Scientist: The surface our nanobody covers is a largely helical face of a hemerythrin-like domain-containing protein from Sphingobacterium, with both hydrophobic and acidic side chains.

The target sequence is: METQEKIISTFEELQDAIRSLKNQMVEFELLFNQACDRHIASDFQKEWLLDRIASRHDIISLRHDSLLLVRETVAAFRDFDGFFLDLGQLLQSLEGLMLQHAEEEEYEVAAIIKHWHEKFANAVFFTADLTC

The starting nanobody is: QVQLVESGGGLVQAGGSLRLSCAASGFTFSLSIMHWYRQAPGKEREWVAAITPFIGSPHYADSVKGRFTISRDNAKNTVYLQMNSLKPEDTAVYYCNVERIIRGGGSRQYWGQGTQVTVSA

Backbone model:
């Protein structure tokens, strides 16, 4: 069914995004260690570089953790055969998660959840434009 | 709060070995640069070794290269200093230190209480 194909494809996009962020977090470990080596070699003069790399990692880590929350929420509606059931409740659960984080003033997390709520909503409610 | 607790010091004859341990708490150990320093009587504190975050790269002062080995166990939040071929000039109080990078620039260092190492002729 076309709707199921679109939802499955959107879930695969989410999985790919999670893997991409995980790969970036692995790259951070290498870069941070190399910066630490340079910091020590310079008689501890590279604090700004370490802060810059760590700040980028904080952003990547927040995005990764946010996508894991989205995946956990959406996967709860996936059956044994890989089909998604109760699509209205799926969308309501993502909206609820988004609002929860917005109420706690975690606005970047809420924005990421909102983005994926919109992607799944588009997959659920997509219709071909019909000109009458 | 940051806590660093050294152990493993003692009296040893020249040519002997000791292994120092530093148990850490109150910070994200795996993301931190861990150091050993030492201070002999009447001398300034001197840097001995460091290990970088995660699995870690070791770094040594020239005076201890080839004799001392720094390592870390991130599961136990512990850093070690294996000291071999000890000499009387290695006699000092050995301090564990963590260097934490402050968001927005700079760094902050935290010190343990120290452990005495005495090497007799």

Colleague: Numbering runs sequentially along each chain, without an antibody scheme. All structures and binding effects here are computed, and none has been tested experimentally.

Scientist: What does L31W do in CDR1, where leucine rests against target F28?

Colleague: The mutant is predicted to bind better and becomes the current lead. Tryptophan lies against target E29, F32 and H57, so its broad ring probably covers more surface.

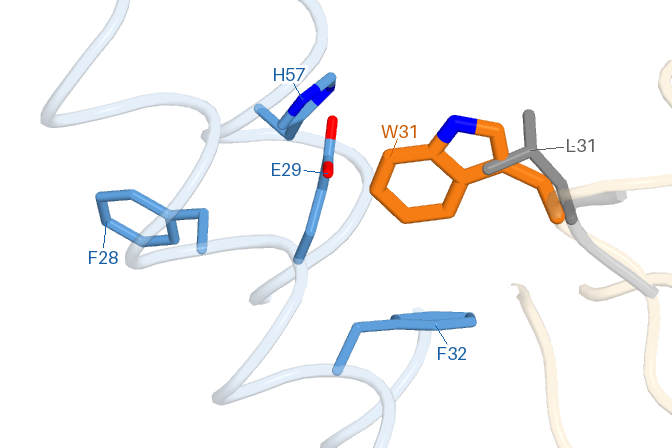
L31W is shown with the old side chain gray, the new one orange, and target F28, E29, F32 and H57 blue. Throughout, dashed lines are the polar contacts of just the one model drawn; the text goes by what most predictions agree on, which may be fewer bonds.

Scientist: And H35F with H59F? Binder H35 touches target F44, while binder H59 meets target I40 and hydrogen-bonds to D37.

Colleague: The predicted effect is strongly negative. Both phenylalanines keep the packing, and binder R103 gains a salt bridge to target D51, but the hydrogen bond disappears. That loss may matter, though neither mutation is isolated.

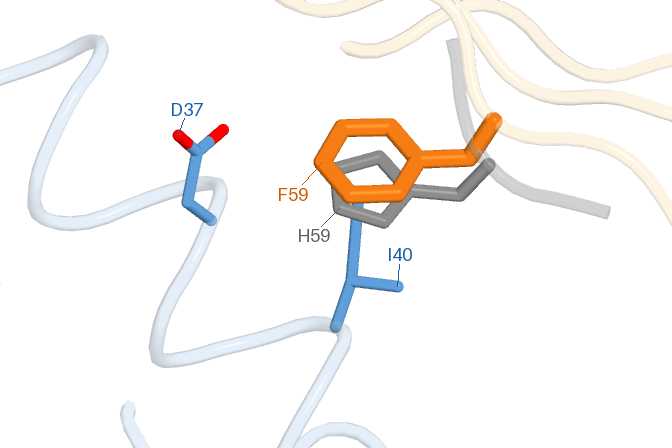
H59F is shown with target D37 and I40.

Scientist: What about W31K with E99D, changing that tryptophan and a CDR3 glutamate hydrogen-bonded to target H39?

Colleague: This ranks far lower. Lysine only grazes target F32, H57 and S61, while the shorter aspartate loses the bond and sits near the like charge of target E47. Either could contribute.

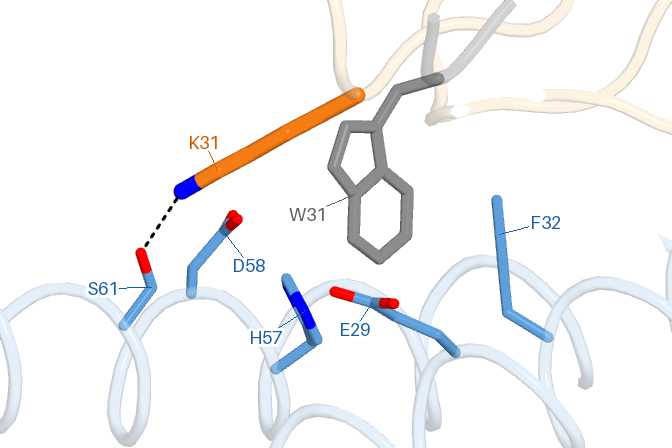
W31K is shown with target E29, F32, H57, D58 and S61.

Scientist: In CDR2, S57 hydrogen-bonds to target D37. How does S57N fare?

Colleague: It is predicted to be neutral, and serine stays. Asparagine bonds to both target N33 and D37, but the extra contact brings no evident advantage.

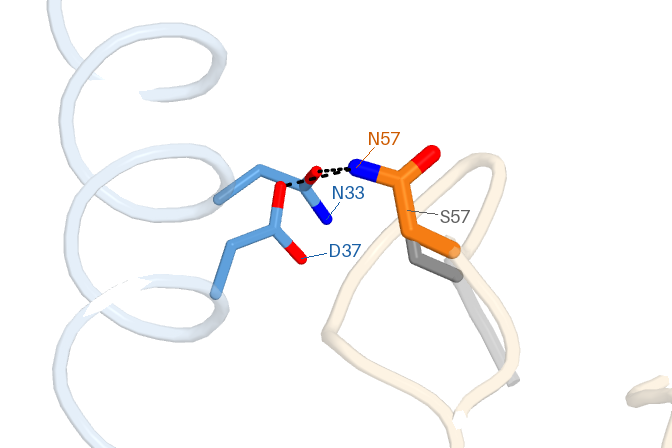
S57N is shown with target N33 and D37.

Scientist: Suppose W31Y changes the ring against target E29, F32 and H57, and S107H replaces a CDR3 serine grazing target E47?

Colleague: That mutant is predicted to bind worse. Histidine settles against target E47, but tyrosine keeps only H57. Among other shifts, binder G104 loses its backbone hydrogen bond to target D51. These losses may outweigh the gains.

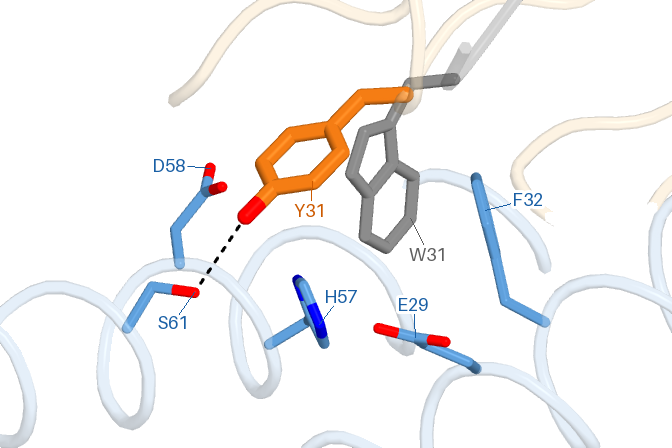
W31Y is shown with target E29, F32, H57, D58 and S61.

Scientist: In CDR3, I101 lies against target E47, L50 and D51. What follows from I101F?

Colleague: It ranks lower than the current lead. The ring reaches target F32 and keeps E47 and L50 while giving up D51, an exchange that does not clearly explain the decline.

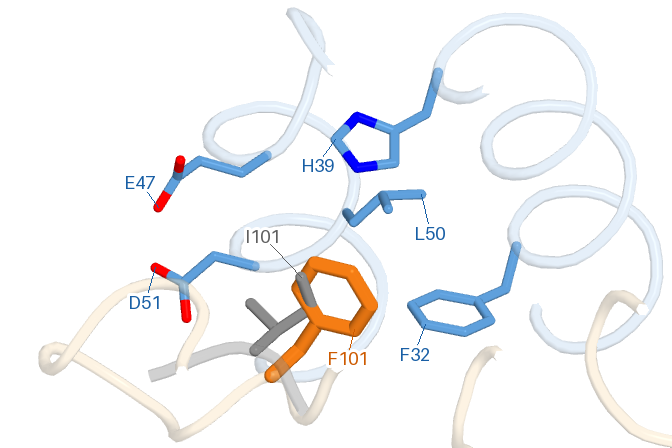
I101F is shown with target F32, H39, E47, L50 and D51.

Scientist: And W31R alone, at the contact with target E29, F32 and H57?

Colleague: It is predicted to be deleterious. Arginine trades that packing for a salt bridge to target D58, while binder R103 loses its own bridge there. Position 31 seems better suited to hydrophobic packing.

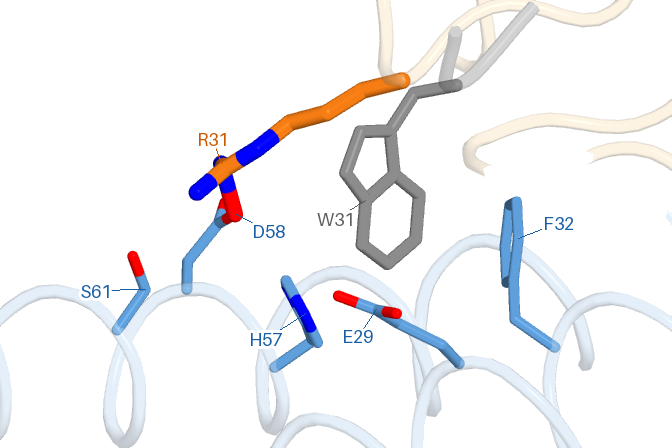
W31R is shown with target E29, F32, H57, D58 and S61.

Scientist: Besides pairing with target D58, R103 in CDR3 touches target A54. What about R103M?

Colleague: The predicted effect is negative. Methionine meets only target S55, and the missing charge pair is a plausible cause.

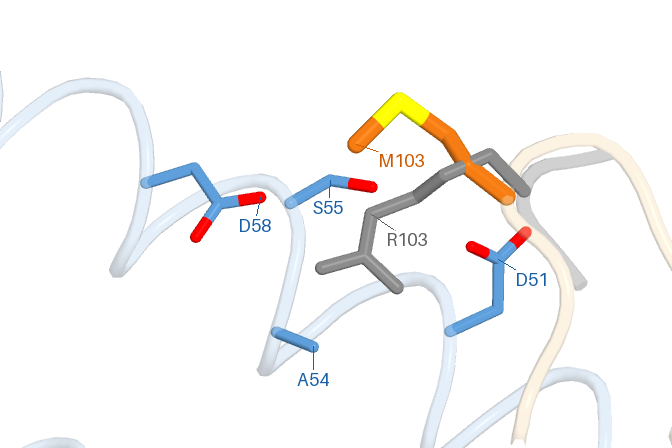
R103M is shown with target D51, A54, S55 and D58.

Scientist: What if G56S, at a CDR2 glycine brushing target N33, accompanies I101F, at the contact with target E47, L50 and D51?

Colleague: Together they rank higher, and both join L31W in the current lead. Phenylalanine again meets target F32, E47 and L50. Serine hardly reaches the target, but binder F54 and I55 now lean on target N33, and I55 also on L30. Since I101F alone ranks lower, G56S probably helps, perhaps by reshaping CDR2.

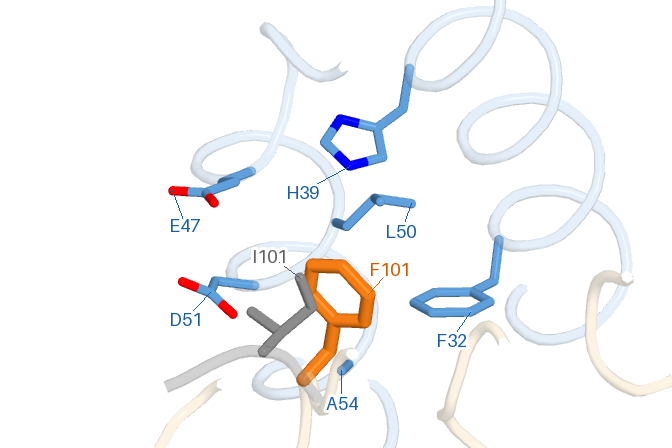
I101F is shown with target F32, H39, E47, L50, D51 and A54.

Scientist: R108 in CDR3 forms salt bridges with target E47 and D51. How does R108W compare?

Colleague: It is predicted to bind worse. Tryptophan finds no lasting contact, although binder S107 gains a hydrogen bond to target E47. This acidic patch apparently favors a positive partner.

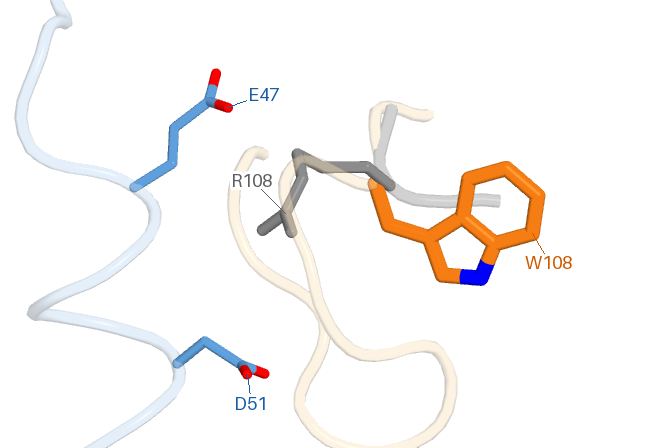
R108W is shown with target E47 and D51.

Scientist: Consider W31S, F54H, E99M and F101H together. All three original rings touch target F32, among other residues, and the glutamate bonds to target H39.

Colleague: The combination is predicted to be strongly deleterious, with no reliable placement on the target. Stripping away so much hydrophobic surface may be responsible, but individual effects cannot be separated.

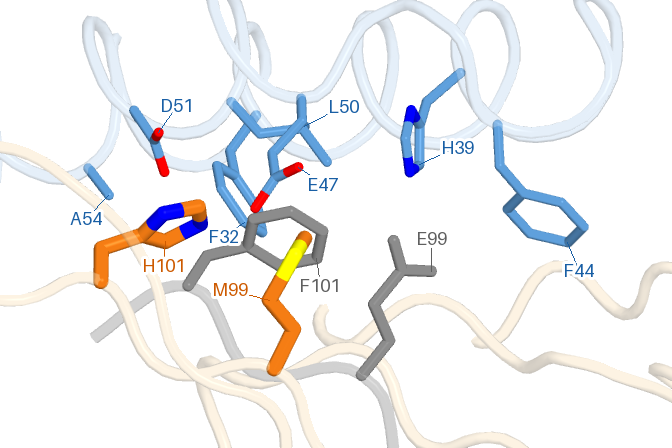
F101H and E99M are shown with target F32, H39, F44, E47, L50, D51 and A54.

Scientist: What about W31L, P53I, S57N and R103I? On the target, the tryptophan covers E29, F32, A54 and H57, and the proline touches F32 and bonds through its backbone to N33. The serine grazes N33 and D37, and the arginine now lacks a stable partner.

Colleague: The predicted effect is positive, and all four enter the current lead. Leucine retains target F32, A54 and H57, while asparagine hydrogen-bonds to target D37 and the N33 backbone. Neither isoleucine holds a contact, but binder I33 and T52 gain packing against target F32. The loops may fit better collectively, so no single mutation earns the credit.

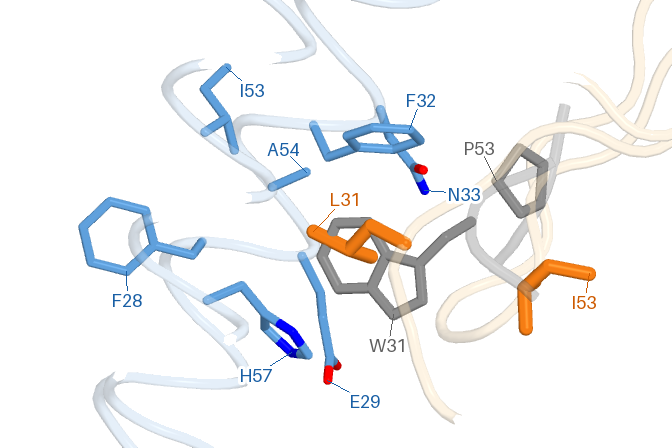
Binder W31L and P53I are shown with target F28, E29, F32, N33, I53, A54 and H57.

Scientist: How about S32G, F54Y, I55V and I103V? The serine skims target F32, the phenylalanine meets target E29 and H57, binder I55 touches target E29 and L30, and binder I103 has no regular contact.

Colleague: This mutant ranks lower. Contacts change little, except that binder V55 no longer reaches target E29. That might contribute, but the cause is unclear.

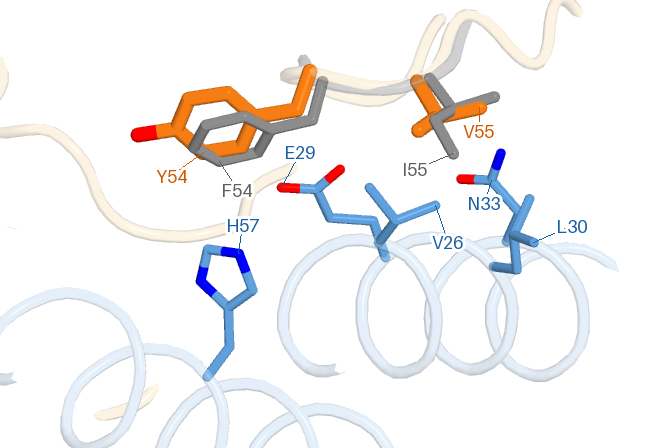
I55V and F54Y are shown with target V26, E29, L30, N33 and H57.

Scientist: And L31N, I55G, F101I and R108Y? The first three original residues cover target side chains including L30, F32 and L50, and the arginine pairs with target D51.

Colleague: It is predicted to bind far worse, and its position on the target is uncertain. Losing hydrophobic bulk and a charge together probably removes too much support.

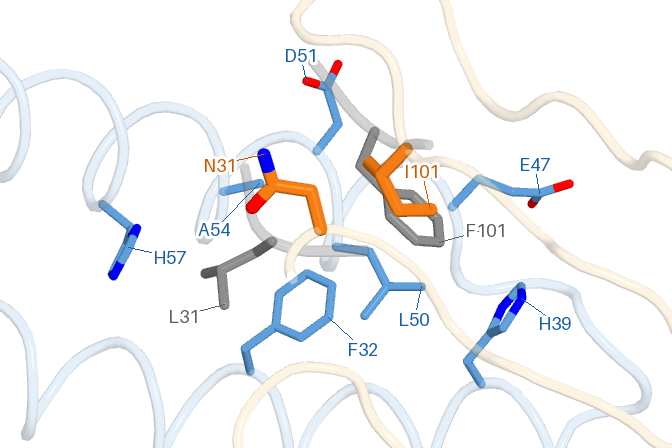
F101I and L31N are shown with target F32, H39, E47, L50, D51, A54 and H57.

Scientist: What does the reversal N57S do, given asparagine's hydrogen bonds to target N33 and D37?

Colleague: It ranks about the same, so the current lead keeps asparagine. Serine rests against target N33 without either bond, again suggesting that these bonds add little.

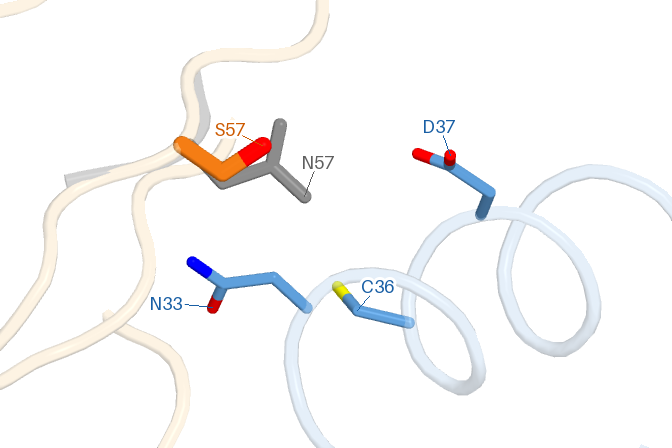
N57S is shown with target N33, C36 and D37.

Scientist: And N57L at that same hydrogen-bonding position, with I33Q in CDR1, where isoleucine touches target F32 and C36?

Colleague: The predicted effect is strongly negative, and no dependable binding arrangement emerges. Glutamine may be too polar for its patch, or leucine too nonpolar for its neighbors, or both.

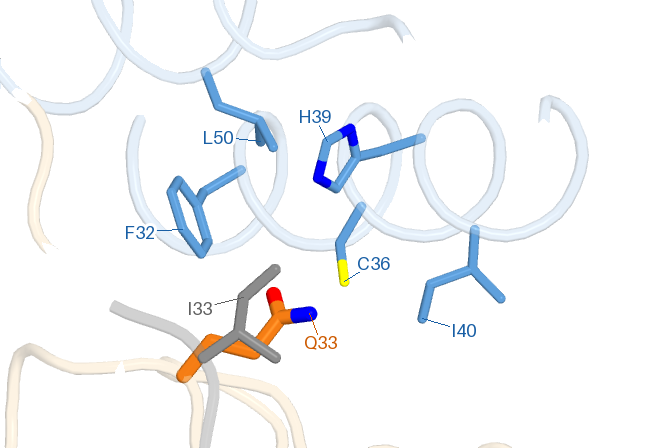
I33Q, overlaid on the earlier design's pose, is shown with target F32, C36, H39, I40 and L50.

Scientist: Which design is best overall?

Colleague: The one carrying P53I, G56S, S57N, I101F and R103I, with leucine restored at position 31. It is predicted to bind far better than the start, with a confidently modeled interface.

Its sequence is: QVQLVESGGGLVQAGGSLRLSCAASGFTFSLSIMHWYRQAPGKEREWVAAITIFISNPHYADSVKGRFTISRDNAKNTVYLQMNSLKPEDTAVYYCNVERFIIGGGSRQYWGQGTQVTVSA

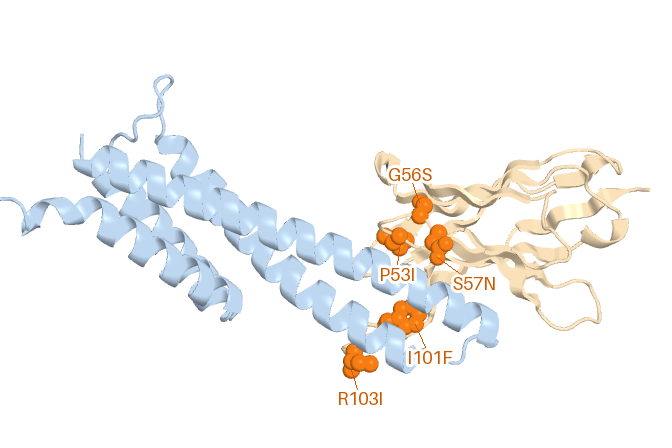
The final complex shows the target in pale blue and the binder in pale orange, with side chains that differ from the start as orange spheres.

Scientist: What does this target want from a binder?

Colleague: The predictions favor hydrophobic coverage of target F32 and its surroundings, supplied by binder L31, I33 and F101. Tryptophan also suits position 31, and phenylalanine's value at 101 depends on accompanying mutations. Binder F54 and I55 extend the coverage toward target E29 and L30, while binder H35 and W47 cover target F44.

Around that core, they favor polar partners: binder T52 for target N33, binder H59 for target D37, binder E99 for target H39, and a positive binder R108 for target D51. Serine and asparagine serve similarly at binder position 57.

They disfavor arginine at binder position 31 and tryptophan at 108. With less certainty, because those mutations come in groups, they also argue against making the hydrophobic core polar or removing the hydrogen bonds of binder H59 and E99.